# Fitting a nanobody to the helices of a HEAT repeat protein

A glutamate stands next to a proline on one of the target's helices, placing a charged side chain beside a nonpolar ring. The target is a HEAT repeat domain-containing protein from a marine sediment metagenome, and the binder is a 118-residue nanobody. All structures and effects on binding described here are computed estimates, not measurements.

Target sequence: MAENKDVEGLIGVLIHNKNKHIVKRAIFALGEIKDKKAVEPLIEVGLKSGLITIRSAAIRALGDIGSNEAVKPLTMLMNDEKEKLNVREEISEVLGKIASEEVVTSLIAALG

Starting nanobody: QVQLVESGGGLVQAGGSLRLSCAASRSDIDIRFMGWYRQAPGKQRELVADILRLGTTVYADSVKGRFTIARDNAKNTAYLQMNSLKPEDTAVYYCNARNYSGREIDLWGQGTQVTVSS

In silico complex, binder last:
């Protein structure tokens, strides 16, 4: 609906809203928009959430955005023994997606 | 203990500018969020602006285009440039520094009065 003009608003929701359902919807919208402005707040709030559903949503949104900035934080969480196994498996899939996009980007740069 | 040292408030005519500063008393700690909230008499404290360590910013709608937040990570210091000030901006401005991880840091300044007269 107001996807591209509301990135800052959605980031504000992610950071400041206390309703987990609204926060989760904002995370999905940020992943759909794919604006790199969302990467830092998804890492700092989403991945560090105490709620598994919010962490999982943030992991998927970071995969959809595809920014290399997410690789190190995601790798640290994937190797965290305290993290749930299914979440760590999701991270593995997302890291694979990001790595594939990095390869394509590198090939485009080499050909340009 | 870590404290926030605030400066830069005061009295200014409408249309004028002020710059607020907020420095953490230690530069060797990792502060992920820095920002300002404000509270006018009889009102609830409201967000003015946030900035994350890598430069992501969030602004209240009422200040967009007039206020700019920035930070110097080496000094753990944030700055709020307030341009085109209006009487409605009159409030006590509180600096906040926080992290989500571990809930290790959630610090508030003592507040700085900003008064904008007609």

Numbering runs sequentially along each chain, without an antibody scheme. That glutamate and proline are the target's E40 and P41, and the nanobody's CDR2 loop lies across them. CDR1 and CDR3 meet the target around I15, E44, V45 and K48. All changes are in the nanobody, and each variant is made from and compared with the running best, initially the starting design.

## 1. R53I + L54R

Both CDR2 residues hydrogen-bond through the backbone to the target's E40, and L54 also rests against it. Predicted affinity is essentially unchanged, and the starting design stays. Both bonds survive, as main-chain bonds can when side chains are swapped. R54 adds a salt bridge to the target's E69, without net benefit in this pairing.

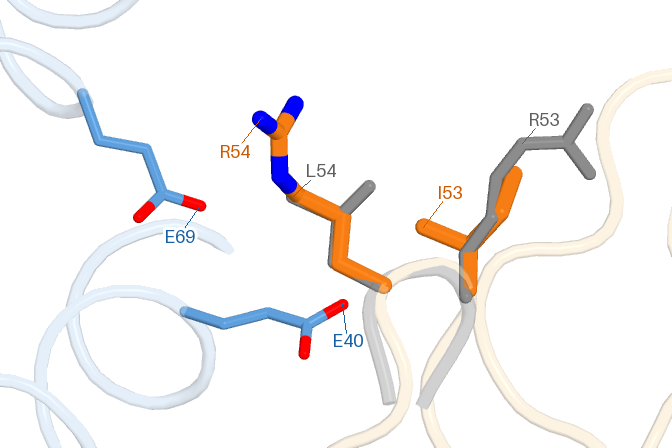
R53I + L54R near target E40 and E69, with old side chains in gray, new ones in orange and target residues in blue. Only one of the repeated predictions is pictured each time, with dashes for its possible hydrogen bonds; the text follows the consensus of the predictions, so the two can differ.

## 2. L54I + G55D

L54 lies against the target's E40, which its CDR2 neighbor G55 only grazes. Predicted affinity falls sharply, and no reliable binding geometry emerges. Aspartate may be repelled by E40, or the loop may need glycine's flexibility. Isoleucine, which branches close to the backbone, could also strain it.

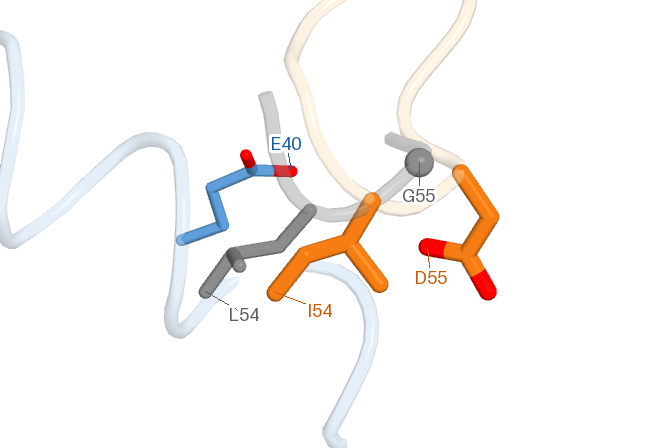
L54I + G55D beside target E40.

## 3. F33I + R98Y + S101N

F33 in CDR1 covers the target's I15, E44 and V45. In CDR3, R98 brushes target I15 and H16, and S101 leans on K48. The modelled interaction gets weaker. I33 hardly reaches I15 and V45, while Y98 and N101 find no lasting partners. New contacts from the binder's V58 and Y59 around target E8 and I11 apparently cannot replace the lost packing.

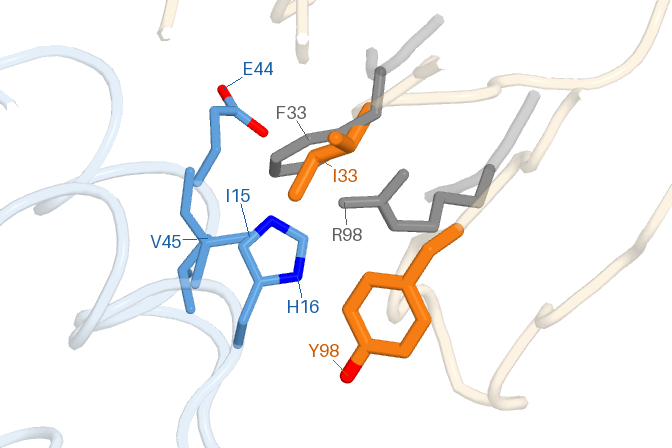
F33I + R98Y with target I15, H16, E44 and V45.

## 4. L54T + Y100S

L54 meets the target's E40, while Y100 in CDR3 rests on target V45 and hydrogen-bonds to the backbone of I15. Predicted affinity decreases steeply, leaving the complex uncertain. Serine keeps a hydroxyl but has neither tyrosine's reach nor its ring. Uncovering V45 is a plausible cost, though L54T may contribute.

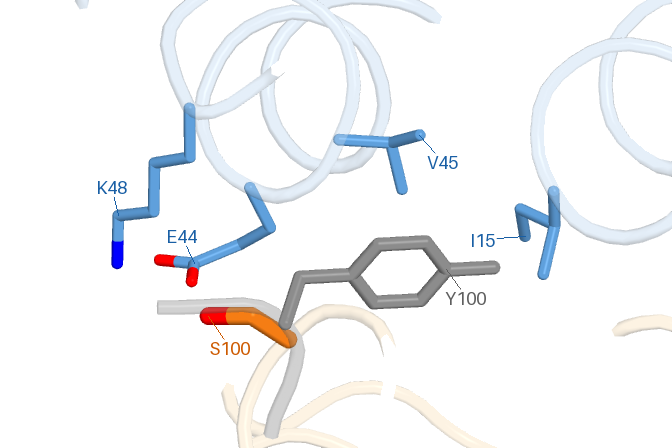
Y100S overlaid on the earlier pose, near target I15, E44, V45 and K48.

## 5. L52E + R98T

L52 in CDR2 sits on the target's E40, P41 and E44, whereas R98 is marginal to the interface. The modelled interaction gets far weaker, with no dependable placement of the nanobody. L52E is the likelier cause, since it would put a carboxylate between two target glutamates and take a nonpolar partner from P41.

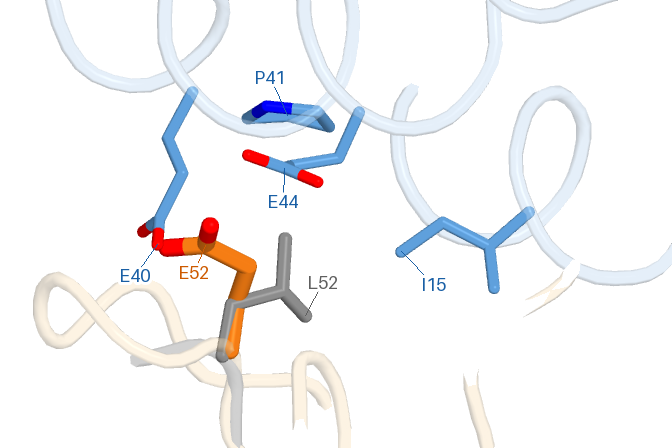
L52E overlaid on the earlier pose, among target I15, E40, P41 and E44.

## 6. R98L + Y100D

R98 skims the target's I15 and H16, and Y100 links target V45 with the I15 backbone. Predicted affinity falls a long way, and the binding mode is unresolved. A short, charged aspartate is probably a poor cover for valine, and it brings negative charge toward target E44. The effect of R98L cannot be separated out.

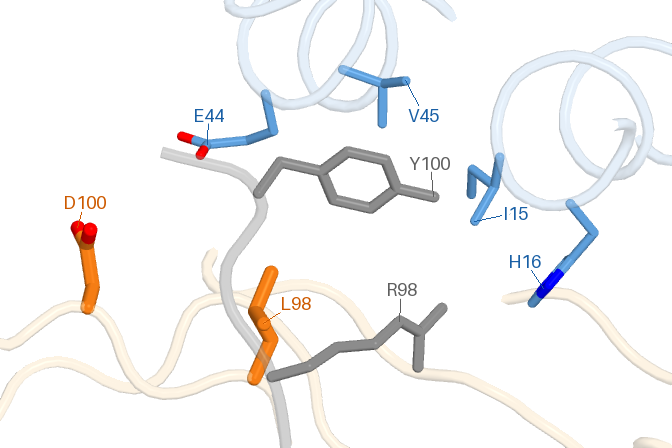
R98L + Y100D overlaid on the earlier pose, with target I15, H16, E44 and V45.

## 7. L54R + T56S + S101Y

L54 and T56 in CDR2 both hydrogen-bond to the target's E40. T56 also lies on target P41, and S101 on K48. A large decrease in predicted affinity follows, without a credible complex. L54R was tolerated in variant 1, so suspicion falls on the others: serine lacks threonine's methyl group for packing, and tyrosine may crowd K48.

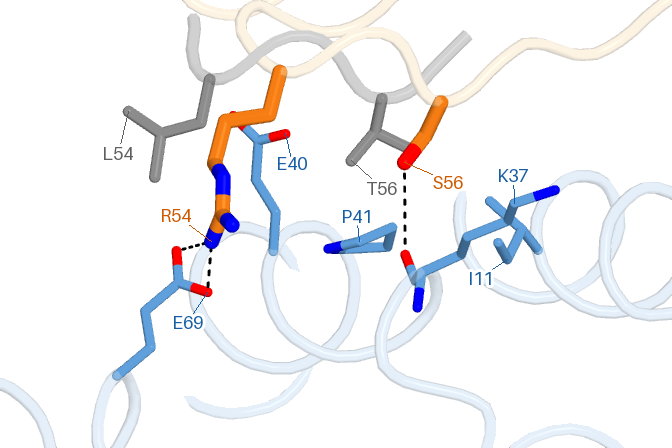
L54R + T56S near target K37, E40, P41 and E69.

## 8. F33T + L54N + G55R + Y100T

The rings of F33 and Y100 share the target's V45, with F33 also on I15 and E44. L54 and, faintly, G55 meet target E40. The modelled interaction gets much weaker, and the nanobody has no well-defined position. Trading two rings and a leucine for small polar residues probably strips away too much nonpolar surface, although no single change can be blamed.

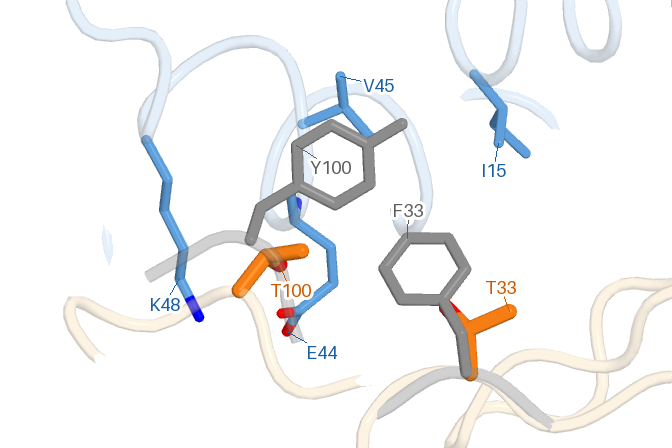
F33T + Y100T overlaid on the earlier pose, by target I15, E44, V45 and K48.

## 9. L52F + R53I

L52 spans the target's E40, P41 and E44, and R53 makes a backbone hydrogen bond to E40. Predicted affinity rises, and this pair enters the running best.

F52 keeps leucine's contacts and extends to target I15, while I53 preserves the backbone bond. The binder's V58 now reaches target I11, and S101 hydrogen-bonds to K48. In exchange, F33 leaves I15, and L47 and D50 lose their hold on target H16. Since R53I was part of a neutral variant earlier, the broader phenyl ring is the likelier source of the gain.

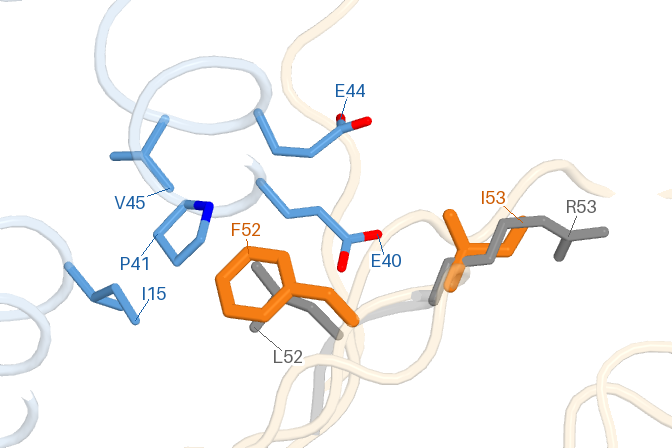
L52F + R53I against target I15, E40, P41, E44 and V45.

## 10. R32K + G55Y + T57N + V58I

R32 in CDR1 forms a salt bridge with the target's E44, though near the like-charged K48. In CDR2, G55 grazes target E40, T57 has a backbone hydrogen bond to K37, and V58 touches I11. Predicted affinity decreases greatly, and no trustworthy complex results. R32K and V58I are chemically conservative, so a bulky ring in place of glycine is a natural suspect, though an unproven one.

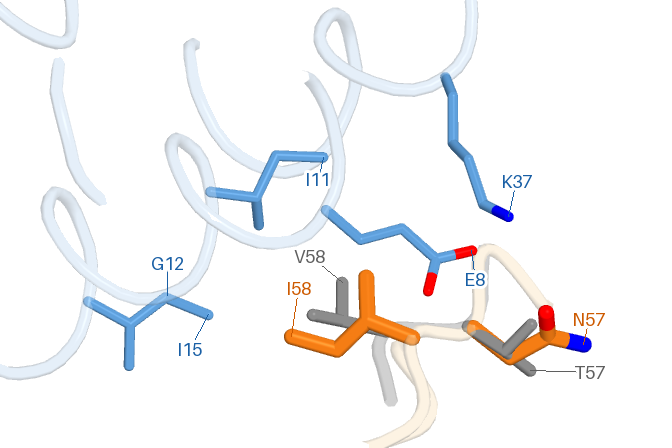
T57N + V58I near target E8, I11, G12, I15 and K37.

## 11. G55D + Y100R

G55 sits at the fringe of the target's E40, and Y100 rests on target V45. The modelled interaction gets markedly weaker. D55 still only grazes E40, R100 lies against V45 and K48, and the binder's L47 regains target H16. These contacts do not explain so large a loss, but each new side chain brings its charge near a like charge on the target.

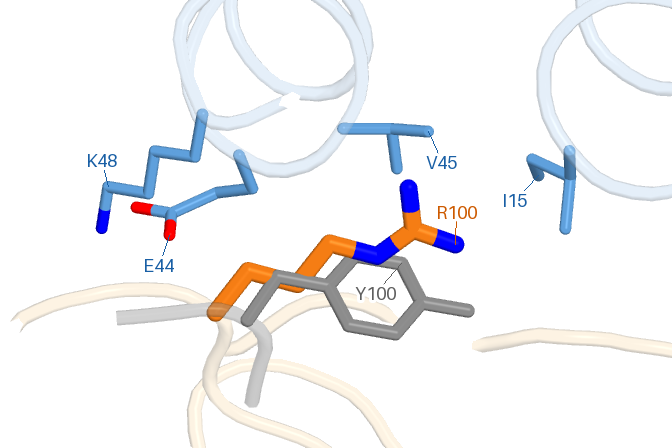
Y100R with target I15, E44, V45 and K48.

## 12. G55H + T57K + N99H + S101E

G55 is just within reach of the target's E40, and T57 bonds through the backbone to K37. In CDR3, N99 brushes target K48, while S101 lies on it and hydrogen-bonds to it. Predicted affinity falls heavily.

H55 remains peripheral, and K57 loses the bond, perhaps repelled by K37. H99 and E101 make no stable contact, so the opposite charges of E101 and K48 yield no salt bridge. Y100 also leaves target V45. New contacts from the binder's F33 and R98 to target I15 apparently do not compensate.

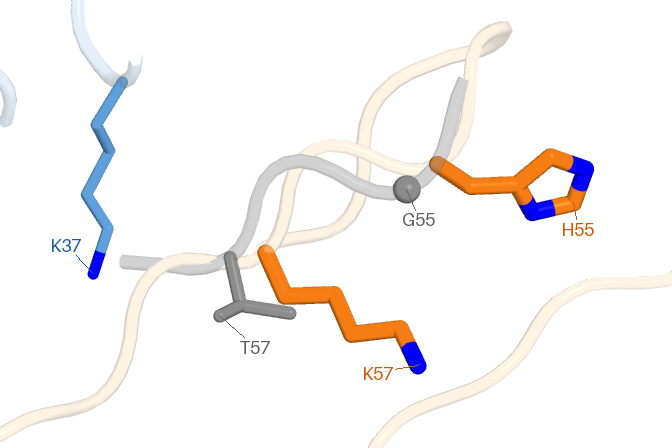
G55H + T57K beside target K37.

## 13. L54I + Y100R

L54 lies on the target's E40, and Y100 on its V45. The decrease in predicted affinity is large, and the docking is uncertain. Arginine at 100 accompanies a loss again, this time with G55 intact, which suggests that a flexible cation substitutes poorly for the ring. L54I has also appeared in a weaker variant, so either change may be responsible.

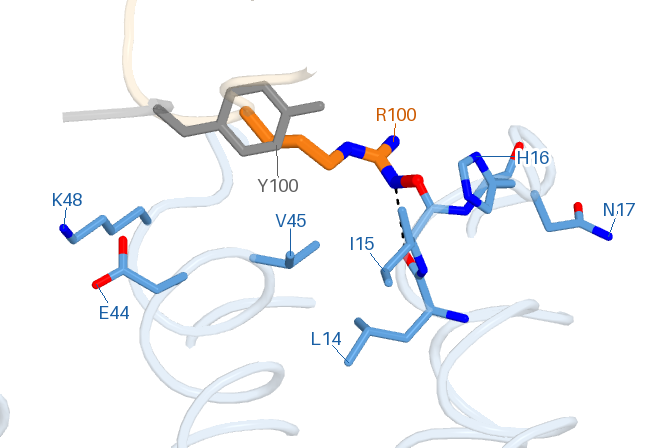
Y100R near target I15, H16, E44, V45 and K48.

## 14. L54R + Y100F + S101A + R103P

L54 contacts the target's E40, Y100 covers V45, and S101 hydrogen-bonds to K48. R103 in CDR3 has no regular partner on the target. The modelled interaction gets stronger, and all four changes are carried forward.

R54 keeps the E40 contacts and forms a salt bridge with target E69. F100 spreads over target I15, E44 and V45, and A101 still rests on K48, so neither lost hydroxyl seems essential. P103 stays off the target. The binder's F33 moves from V45 to I15, and framework Y37 hydrogen-bonds to target H16. Better nonpolar packing is a plausible reason, but the credit belongs to the set.

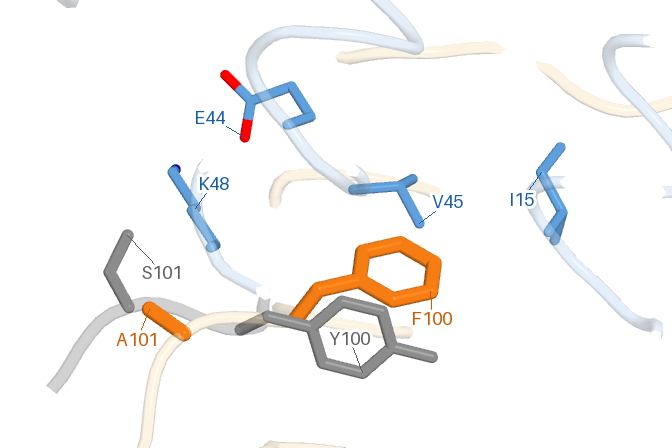
Y100F + S101A against target I15, E44, V45 and K48.

## 15. F33L + D50Y + E104G

F33 rests on the target's I15. D50 in CDR2 scarcely reaches target I15 and H16, and E104 in CDR3 makes no consistent contact. Predicted affinity increases, making this the running best.

Y50 lies across target I11, I15 and H16. L33 keeps the I15 contact, G104 stays clear, and F100 gives up target E44. Replacing a loosely engaged carboxylate with a ring beside two isoleucines probably helps most, though no variant isolates it. Removing two acidic residues may also suit this glutamate-rich site.

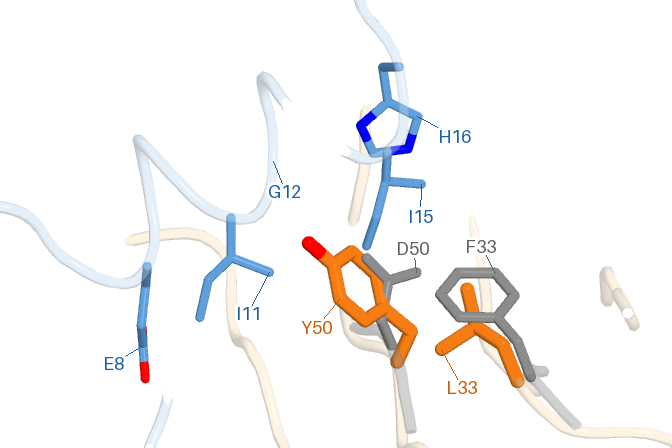
F33L + D50Y with target E8, I11, G12, I15 and H16.

## 16. R54Y + T56Y + N99W

R54 and T56 both hydrogen-bond to the target's E40, with T56 also nestled against K37 and P41. N99 lightly touches target K48. Predicted affinity falls sharply, and no convincing complex forms. Aromatic rings evidently do not help everywhere. Tyrosine may be too large for threonine's snug position and unable to reproduce its side-chain hydrogen bond, although the other two rings could also interfere.

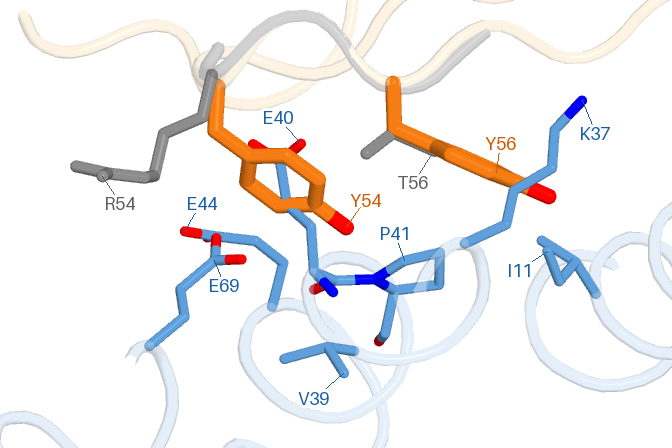
R54Y + T56Y overlaid on the earlier pose, near target K37, E40, P41, E44 and E69.

## 17. Y50R + F52I

Y50 covers the target's I11, I15 and H16, and F52 now spans I15, E40, P41, E44 and V45. The modelled interaction gets far weaker, with the nanobody's placement in doubt. Both rings around I15 go at once. Arginine would bring charge to a largely nonpolar patch, and isoleucine probably cannot span what phenylalanine does.

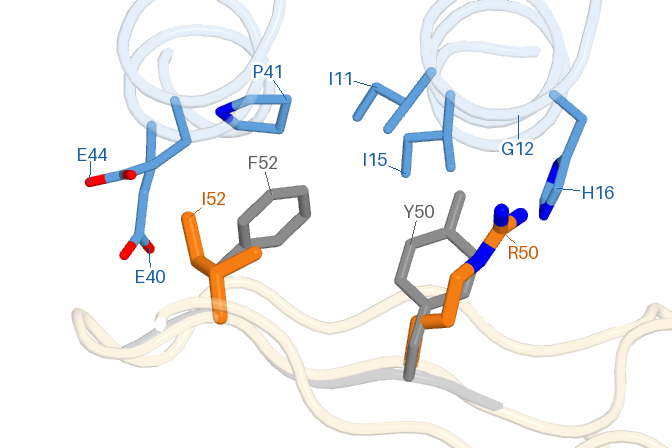
Y50R + F52I overlaid on the earlier pose, with target I11, I15, H16, E40, P41 and E44.

## 18. Y50W + F52L + F100Y

Y50 and F52 meet at the target's I15, and F100 lies on target V45. Predicted affinity decreases greatly, and the arrangement of the complex is unreliable. L52 and Y100 both served in the starting design, which points to tryptophan being too bulky at 50, or to the older residues no longer suiting the remodelled interface.

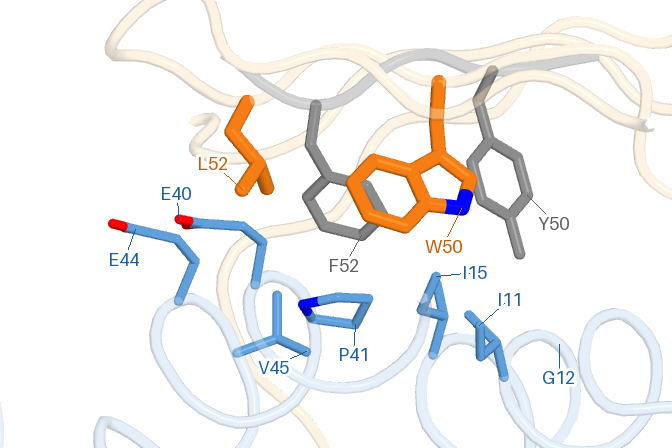
Y50W + F52L among target I11, I15, E40, P41, E44 and V45.

## What the target asks of a binder

The best design overall is variant 15, with a confidently modelled interface and a predicted affinity far above that of the start. It carries F33L + D50Y + L52F + R53I + L54R + Y100F + S101A + R103P + E104G.

Final nanobody: QVQLVESGGGLVQAGGSLRLSCAASRSDIDIRLMGWYRQAPGKQRELVAYIFIRGTTVYADSVKGRFTIARDNAKNTAYLQMNSLKPEDTAVYYCNARNFAGPGIDLWGQGTQVTVSS

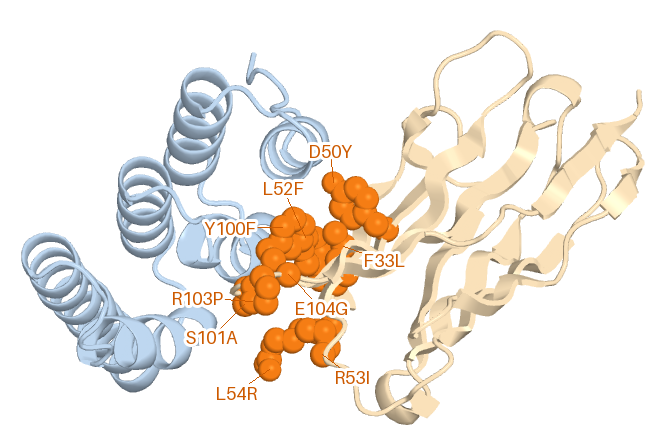
The whole final complex, with the target in pale blue, the binder in pale orange and side chains that differ from the start as orange spheres.

The predictions favor nonpolar cover for the target's I11, I15, P41 and V45. Binder Y50 and F52 supply rings on the first three, L33 adds packing on I15, and F100 covers V45. A side chain as small as alanine suffices at 101 against target K48.

Polar contacts surround this core. Binder positions 53, 54, 56 and 57 make backbone hydrogen bonds to target E40 and K37, and the compact T56 adds a side-chain bond to E40. Binder R32 pairs with target E44, K64 with E8, and Y37 with H16. Leucine and arginine both serve at 54, and arginine's salt bridge to target E69 does not persist in the final model.

The predictions disfavor charge at binder position 52, small polar or charged residues at 100, and replacement of T56. Every variant that replaces G55 is also predicted to bind much more weakly. Because changes always come in groups, these preferences are inferences, but together they favor well-fitted rings on the nonpolar patch and a CDR2 backbone left free to meet the target's E40.